Variants of a minibinder against a Cytophagales NUDIX hydrolase

The starting design was a 63-residue minibinder that sat against a NUDIX hydrolase from Cytophagales, mainly through its second helix and the loop before it. All structures and outcomes described here were computed, and none was measured in an experiment.

Target sequence: MKVRPAVVLRQNDSVLLMHYRYGDTDVFALPGGNPDPGEDLEATLERELEEELGISIQVSQLLFCGVVNNGGRREDVLHCVFMGDWLGGDPALNPEHTTARAIVWQPLDTLPDLNLYPNVGEAILDYHAALLPTAYLGYIDQPFF

Starting design: SFAEFTEEERQAKIAELQVDLVDFQANAVKQYKSKLSDAEMVFEVLLNRIKETKEQLAELLAM

Co-folded model of the target and the binder:
């Protein structure tokens, strides 16, 4: 099982997402990435957001974590979702580090209706409403369409 | 639904999906080999697109 950190960057009740499109399918992802050898999860997020988006962030608390099952084709992924604060820079996609087509500031209350990766829109809302009963979500239902 | 397609629309859709299938398959191989952090997510999305495209082609070809 691999570990992938992701970050919730919130401004004015919106969250920063990365937009992907394949045919007529739109997918939105929380910014994040894979740790380098010897790198902890907070350092991973700080590096990945600089590389992919050209922004500086400060990672704060872990919100929750959960597992996406990849059907035996790849390792399952434990997604660790953190809160973060945007410190500086103007977000701009770097095609050397991501295949996303766009950056989107998405209203927080719309997240459960998106094709989101990891599919944690409800959990993000529950966390902010103090309704999340546990930090470990178990298996995340991840449709890839 | 494909049931409402004219024969011309049906043939145009088959051609479109055949091109899409080749492109999705090529991109899936690229993402499987990629070290980019988003490659794993994109690979799984492309596998689903391939499956759906094959199902749609099978339906159209059987009409």
């Amino acid at each position: 099982m691999k570990v992938r950190p992701a970050v919730v960057l919130r401004q004015n009740d919106s969250v920063l997402l990365m937009h992907y499109r394949y045919g007529d399918t739109d997918v939105f992802a929380l910014p994040g990435g894979n740790p380098d050898p010897g790198e902890d999860l907070e350092a991973t997020l700080e590096r990945e957001l600089e590389e992919e988006l050209g922004i500086s962030i400060q990672v704060s608390q872990l919100l929750f974590c959960g597992v996406v099952n990849n059907g035996g084709r790849r390792e399952d992924v434990l997604h660790c979702v953190f809160m973060g604060d945007w410190l500086g820079g103007d977000p701009a996609l770097n095609p050397e580090h991501t295949t996303a087509r766009a950056i989107v500031w998405q209203p927080l209350d719309t997240l459960p209706d998106l094709n989101l990766y990891p599919n944690v829109g409800e959990a993000i809302l529950d966390y902010h409403a103090a309704l999340l009963p546990t930090a470990y979500l178990g298996y995340i239902d991840q449709p890839f369409f | 639904s494909f049931a409402e397609f004219t024969e011309e629309e049906r043939q145009a859709k088959i051609a479109e999906l055949q091109v899409d299938l080749v492109d999705f398959q090529a991109n899936a191989v690229k993402q499987y080999k990629s070290k980019l952090s988003d490659a794993e997510m994109v690979f799984e999305v492309l596998l689903n697109r391939i499956k759906e495209t094959k199902e749609q082609l099978a339906e159209l070809l059987a009409m």

The binder's D38 hydrogen-bonded to target Y20, T98 and T99. Along helix 2, binder M41, V42, V45 and L46 covered a largely aromatic surface formed by target Y20, Y22, V27, Y117 and F144. Salt bridges joined binder E40 to target K2 and R74, and binder R49 to target D24. From helix 1, F24 rested against target Y22 and G23.

Trial 1 was D38S+L47V, and predicted binding was weaker. Serine still touched target Y20 but lost the aspartate's hydrogen bonds to Y20, T98 and T99. Valine kept the leucine's contact with target R73, while binder N48 parted from target F145. The lost hydrogen bonds seemed the likelier cause, although the mutations were not separated.

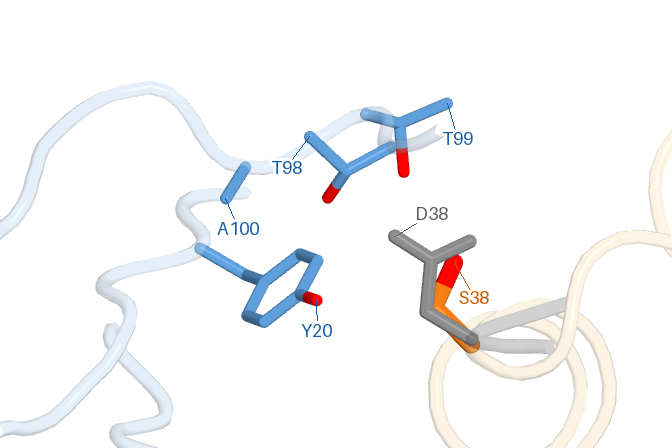
D38S beside target Y20, T98 and T99, with the old side chain gray, the new one orange and target residues blue. Here and below, any dashes link polar atoms that lie close in one sampled model; the text counts only contacts that most of the models share.

Trial 2, V45W+N48M, was predicted to destabilize the complex. Tryptophan retained the valine's contacts with target Y22, V27 and F144 and added F145, whereas methionine at 48 kept F144 and gave up F145. This exchange did not clearly explain the decline, and the starting design remained the working design.

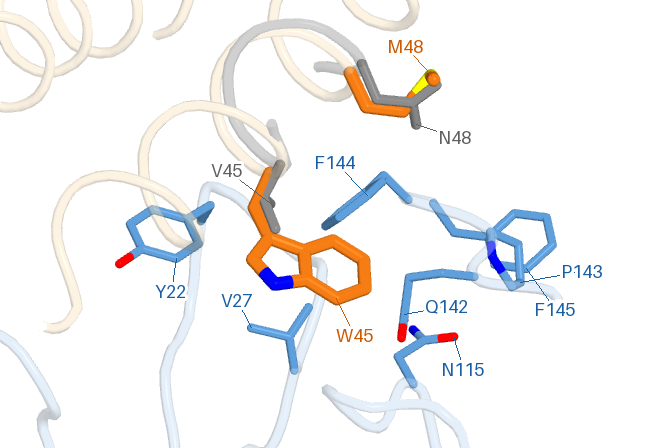
V45W+N48M with target Y22, V27, F144 and F145.

In trial 3, V42T+V45F had a strongly negative predicted effect. The valines had lain against target Y20, Y22, V27 and F144, and the variant could not be placed reliably on the target. A hydroxyl in a nonpolar patch or crowding by the larger ring could have been responsible.

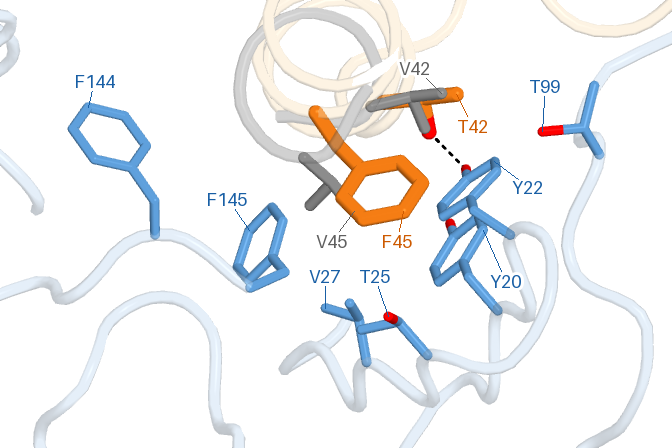
V42T+V45F with target Y20, Y22, V27 and F144.

Trial 4 introduced F43I, which made predicted binding much weaker. The phenylalanine had only grazed target R73 and R74, yet without it no dependable bound arrangement emerged. Such light contacts did not account for so large an effect.

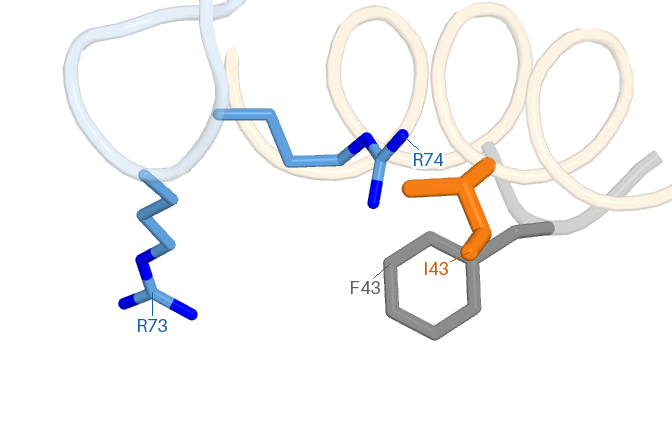
F43I near target R73 and R74.

Trial 5, R49K, was predicted to stabilize the complex. Lysine preserved the salt bridge to target D24 and the contact with T25. It traded the arginine's hydrogen bond to the target Y22 backbone for one to T25, and it also lay against Y22. The smaller cationic group may have fitted this loop better. R49K was carried into the working design.

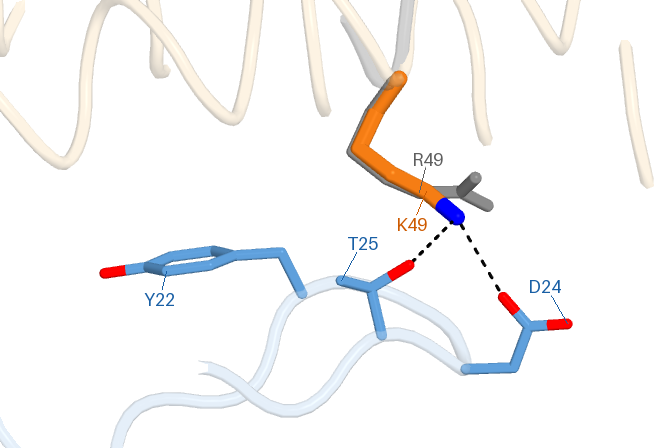
R49K with target Y22, D24 and T25.

Trial 6 tested F43Y, predicted to be strongly deleterious. The original ring made only glancing contact with target R74, but adding a hydroxyl left the binding mode uncertain. Together with F43I, this suggested a need for phenylalanine's particular shape and nonpolar character, for reasons the contacts did not reveal.

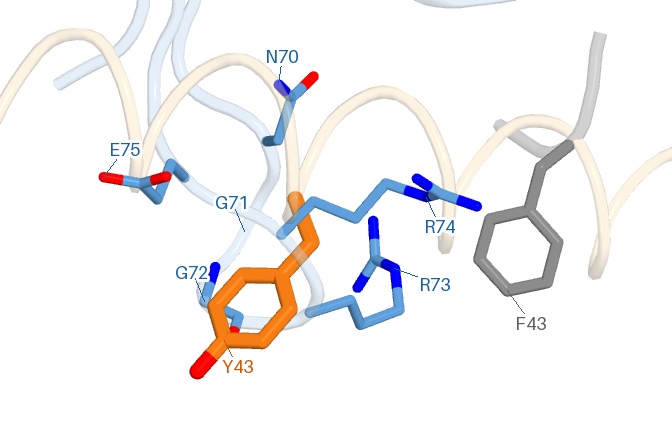
F43Y overlaid on the earlier design's pose, near target N70, R73 and R74.

With L46G+K49I in trial 7, predicted binding was far weaker. Both original residues had touched target Y22, and the lysine had bonded to target D24 and T25. The variant gave no trustworthy complex. Glycine offers no side chain and tends to loosen helices, while isoleucine cannot form a salt bridge, so either could have contributed.

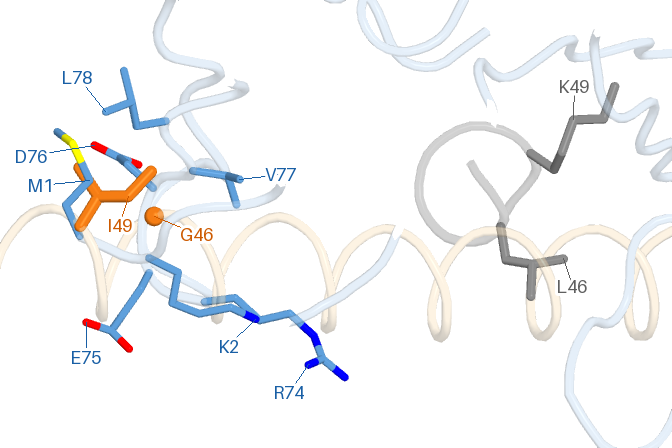
L46G+K49I overlaid on the earlier design's pose, with target K2, R74, E75 and D76.

Trial 8 combined M41V+K49M, and the predicted effect was strongly negative. Binder M41 had reached target Y20 and Y117, and K49 had paired with target D24. New contacts could not be assigned with confidence. Shorter reach at 41 and lost charge at 49 were both plausible causes.

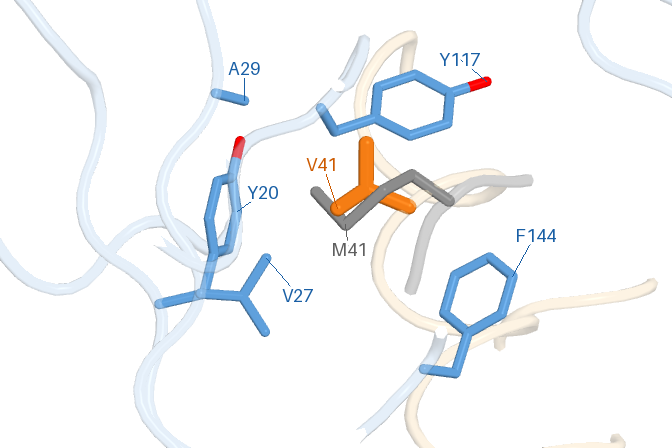
M41V with target Y20, V27, A29 and Y117.

Trial 9, E4G, was predicted to be neutral. Neither glutamate nor glycine at this binder loop position made lasting contact with the target, which probably explained the indifference. The working design kept E4.

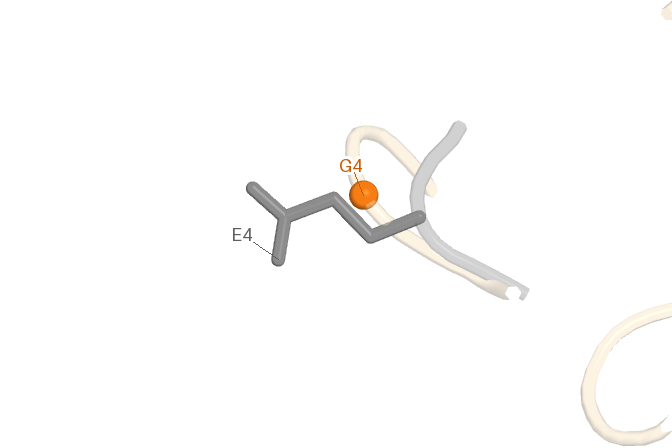
E4G, with no target residue close enough to be drawn.

In trial 10, L36K+E40D was predicted to be deleterious. Lysine at 36 kept the leucine's contact with target H97, lost T98 and hydrogen-bonded to the P95 backbone. Aspartate at 40 retained the salt bridge to target K2 and added one to R74. The added polar contacts may not have repaid the cost of shedding water, though neither mutation was tested alone.

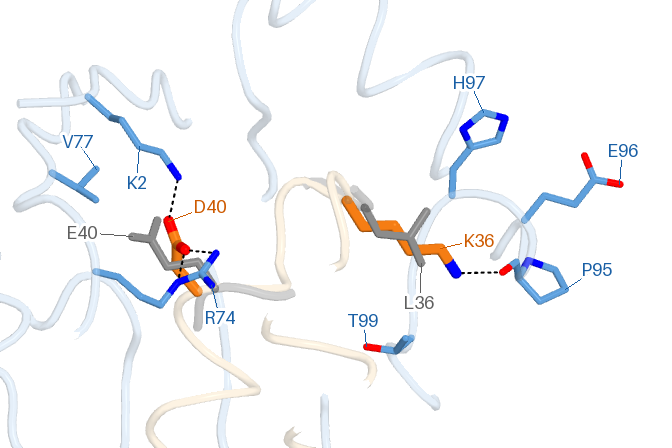
L36K+E40D with target K2, R74, P95 and H97.

Trial 11 was E44D, predicted to destabilize the complex severely. In the working design, the glutamate formed a salt bridge with target R73 and leaned on target F144. With aspartate, the binder found no reliable placement. Since the charge was unchanged, side-chain length or aspartate's poorer fit in a helix probably mattered.

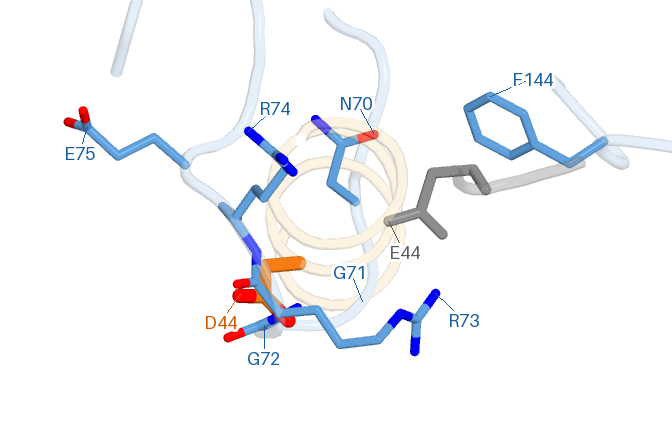
E44D overlaid on the earlier design's pose, with target N70, R73 and F144.

For trial 12, E8A+E44M, predicted binding was stronger. Binder position 8 had no persistent target contact before or after. Methionine at 44 gave up the salt bridge and the contact with target F144, settling against target N70, R73 and F145. Binder M41 also gained target F145, and binder Y32 and F43 closed against target R74, while binder L36 lost target T98. A long nonpolar side chain plausibly suited this surface, although a contribution from E8A could not be excluded. Both mutations joined R49K in the working design.

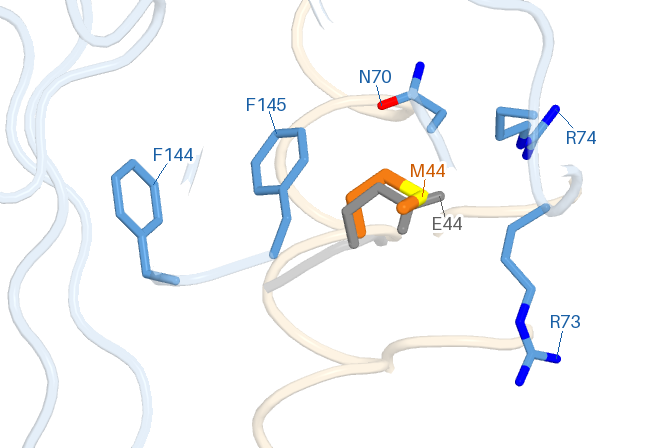
E44M with target N70, R73, F144 and F145.

Trial 13, L46W, had a large negative predicted effect. Tryptophan touched target Y22 as leucine had, but binder F24 lost target Y22 and G23, and binder M41 exchanged target F145 for V27. The bulky indole seemed to have displaced neighboring packing without finding a new partner of its own.

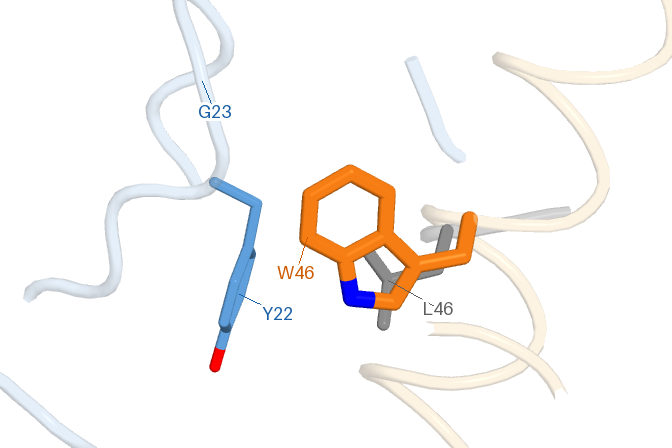
L46W beside target Y22 and G23.

Trial 14 introduced L36Y, and predicted binding was weaker. Leucine had touched only target H97, whereas tyrosine spread across target E96, H97, T98 and T99 and hydrogen-bonded to the E96 backbone. The wider contact did not explain the result, but as in trial 10, a new hydrogen bond to this target loop came with no overall gain.

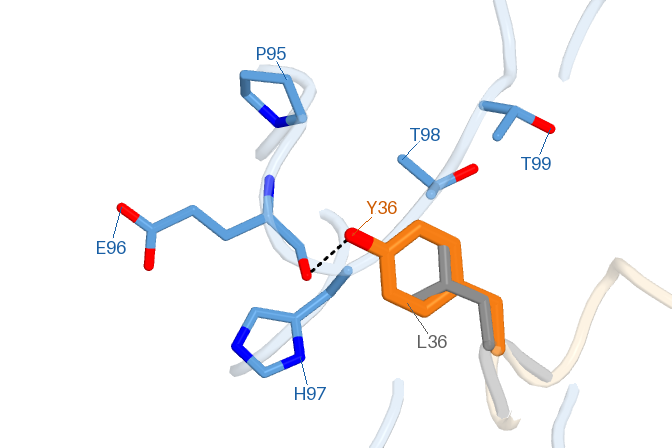
L36Y with target E96, H97, T98 and T99.

In trial 15, D38I was predicted to be highly deleterious. Isoleucine rested on target Y20 and Y117 but could not replace the aspartate's hydrogen bonds to Y20, T98 and T99. The adjoining binder loop also changed partners: L36 left target H97, and S37 hydrogen-bonded to target R4 instead of target E52. This single mutation supported the idea that the target's cluster of hydroxyls favored a carboxylate.

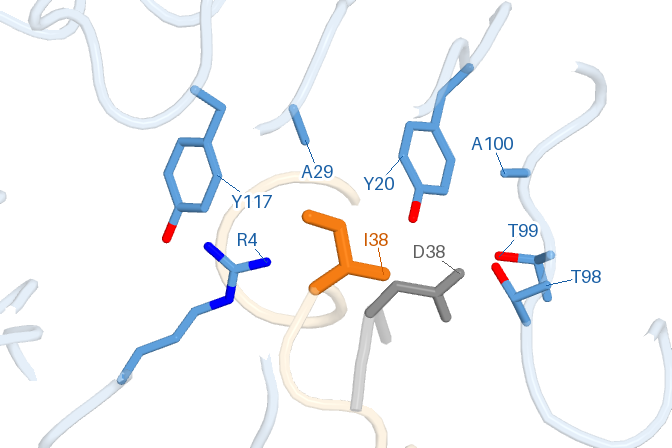
D38I with target Y20, T98, T99 and Y117.

Trial 16, Y32E+M41F, left predicted binding about the same. Glutamate at 32 lost the backbone hydrogen bond and most of the contact with target R74. Phenylalanine at 41 kept target Y20, Y117 and F145 and added V27 and A29. A loss and a gain may have cancelled, or both changes may have mattered little. Neither was carried forward.

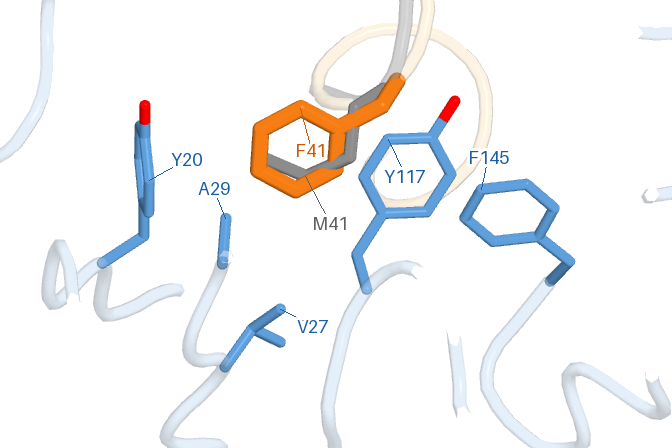
M41F with target Y20, V27, A29, Y117 and F145.

Trial 17 paired Y32D+D38F and was predicted to destabilize the complex greatly. Aspartate at 32 formed a salt bridge with target R74 in place of the tyrosine's packing and backbone hydrogen bond. Phenylalanine at 38 met a broad surface including target R4, M18, Y20 and A29, but the hydrogen bonds to Y20, T98 and T99 were gone. That loss fitted the other results at 38, although Y32D could have shared the blame.

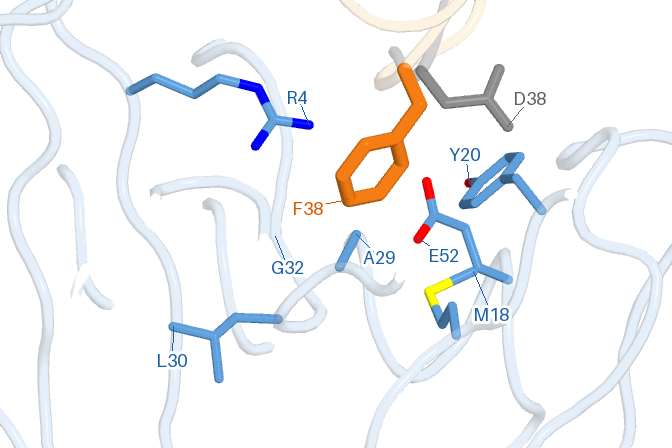
D38F with target R4, M18, Y20, A29 and G32.

The best design overall came from trial 12 and carried E8A+E44M+R49K. Its complex was modelled with confidence, and its predicted binding was much stronger than that of the starting design.

Final design: SFAEFTEAERQAKIAELQVDLVDFQANAVKQYKSKLSDAEMVFMVLLNKIKETKEQLAELLAM

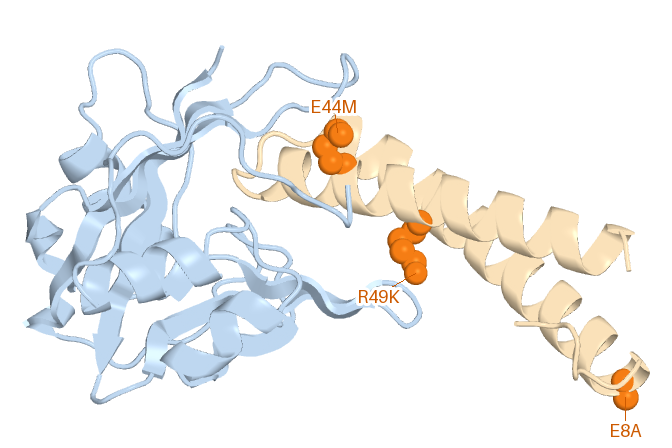
The whole final complex, with the target pale blue, the binder pale orange and side chains that differ from the start as orange spheres.

Against this target, the predictions favored a binder with aspartate at 38, hydrogen-bonded to target Y20, T98 and T99, followed by a helical face of moderately sized nonpolar residues. Binder M41, V42, V45 and L46 covered the target's aromatic surface, and phenylalanine at 41 was tolerated alongside Y32E. Binder position 44 favored a long side chain, with methionine, tested together with E8A, doing best against target N70, R73 and F145. Lysine was preferred at 49, facing target D24 and T25, as were leucine at 36 and phenylalanine at 43 despite their modest contacts.

The predictions argued against replacing binder D38 or F43, shortening residue 44 to aspartate, or putting a large ring at 36 or 46. Aromatic residues at 45 and uncharged ones at 49 also fared poorly, though only in paired mutations. Extra contacts alone were no guide to stronger predicted binding, especially when they came at the expense of the hydrogen bonds at 38.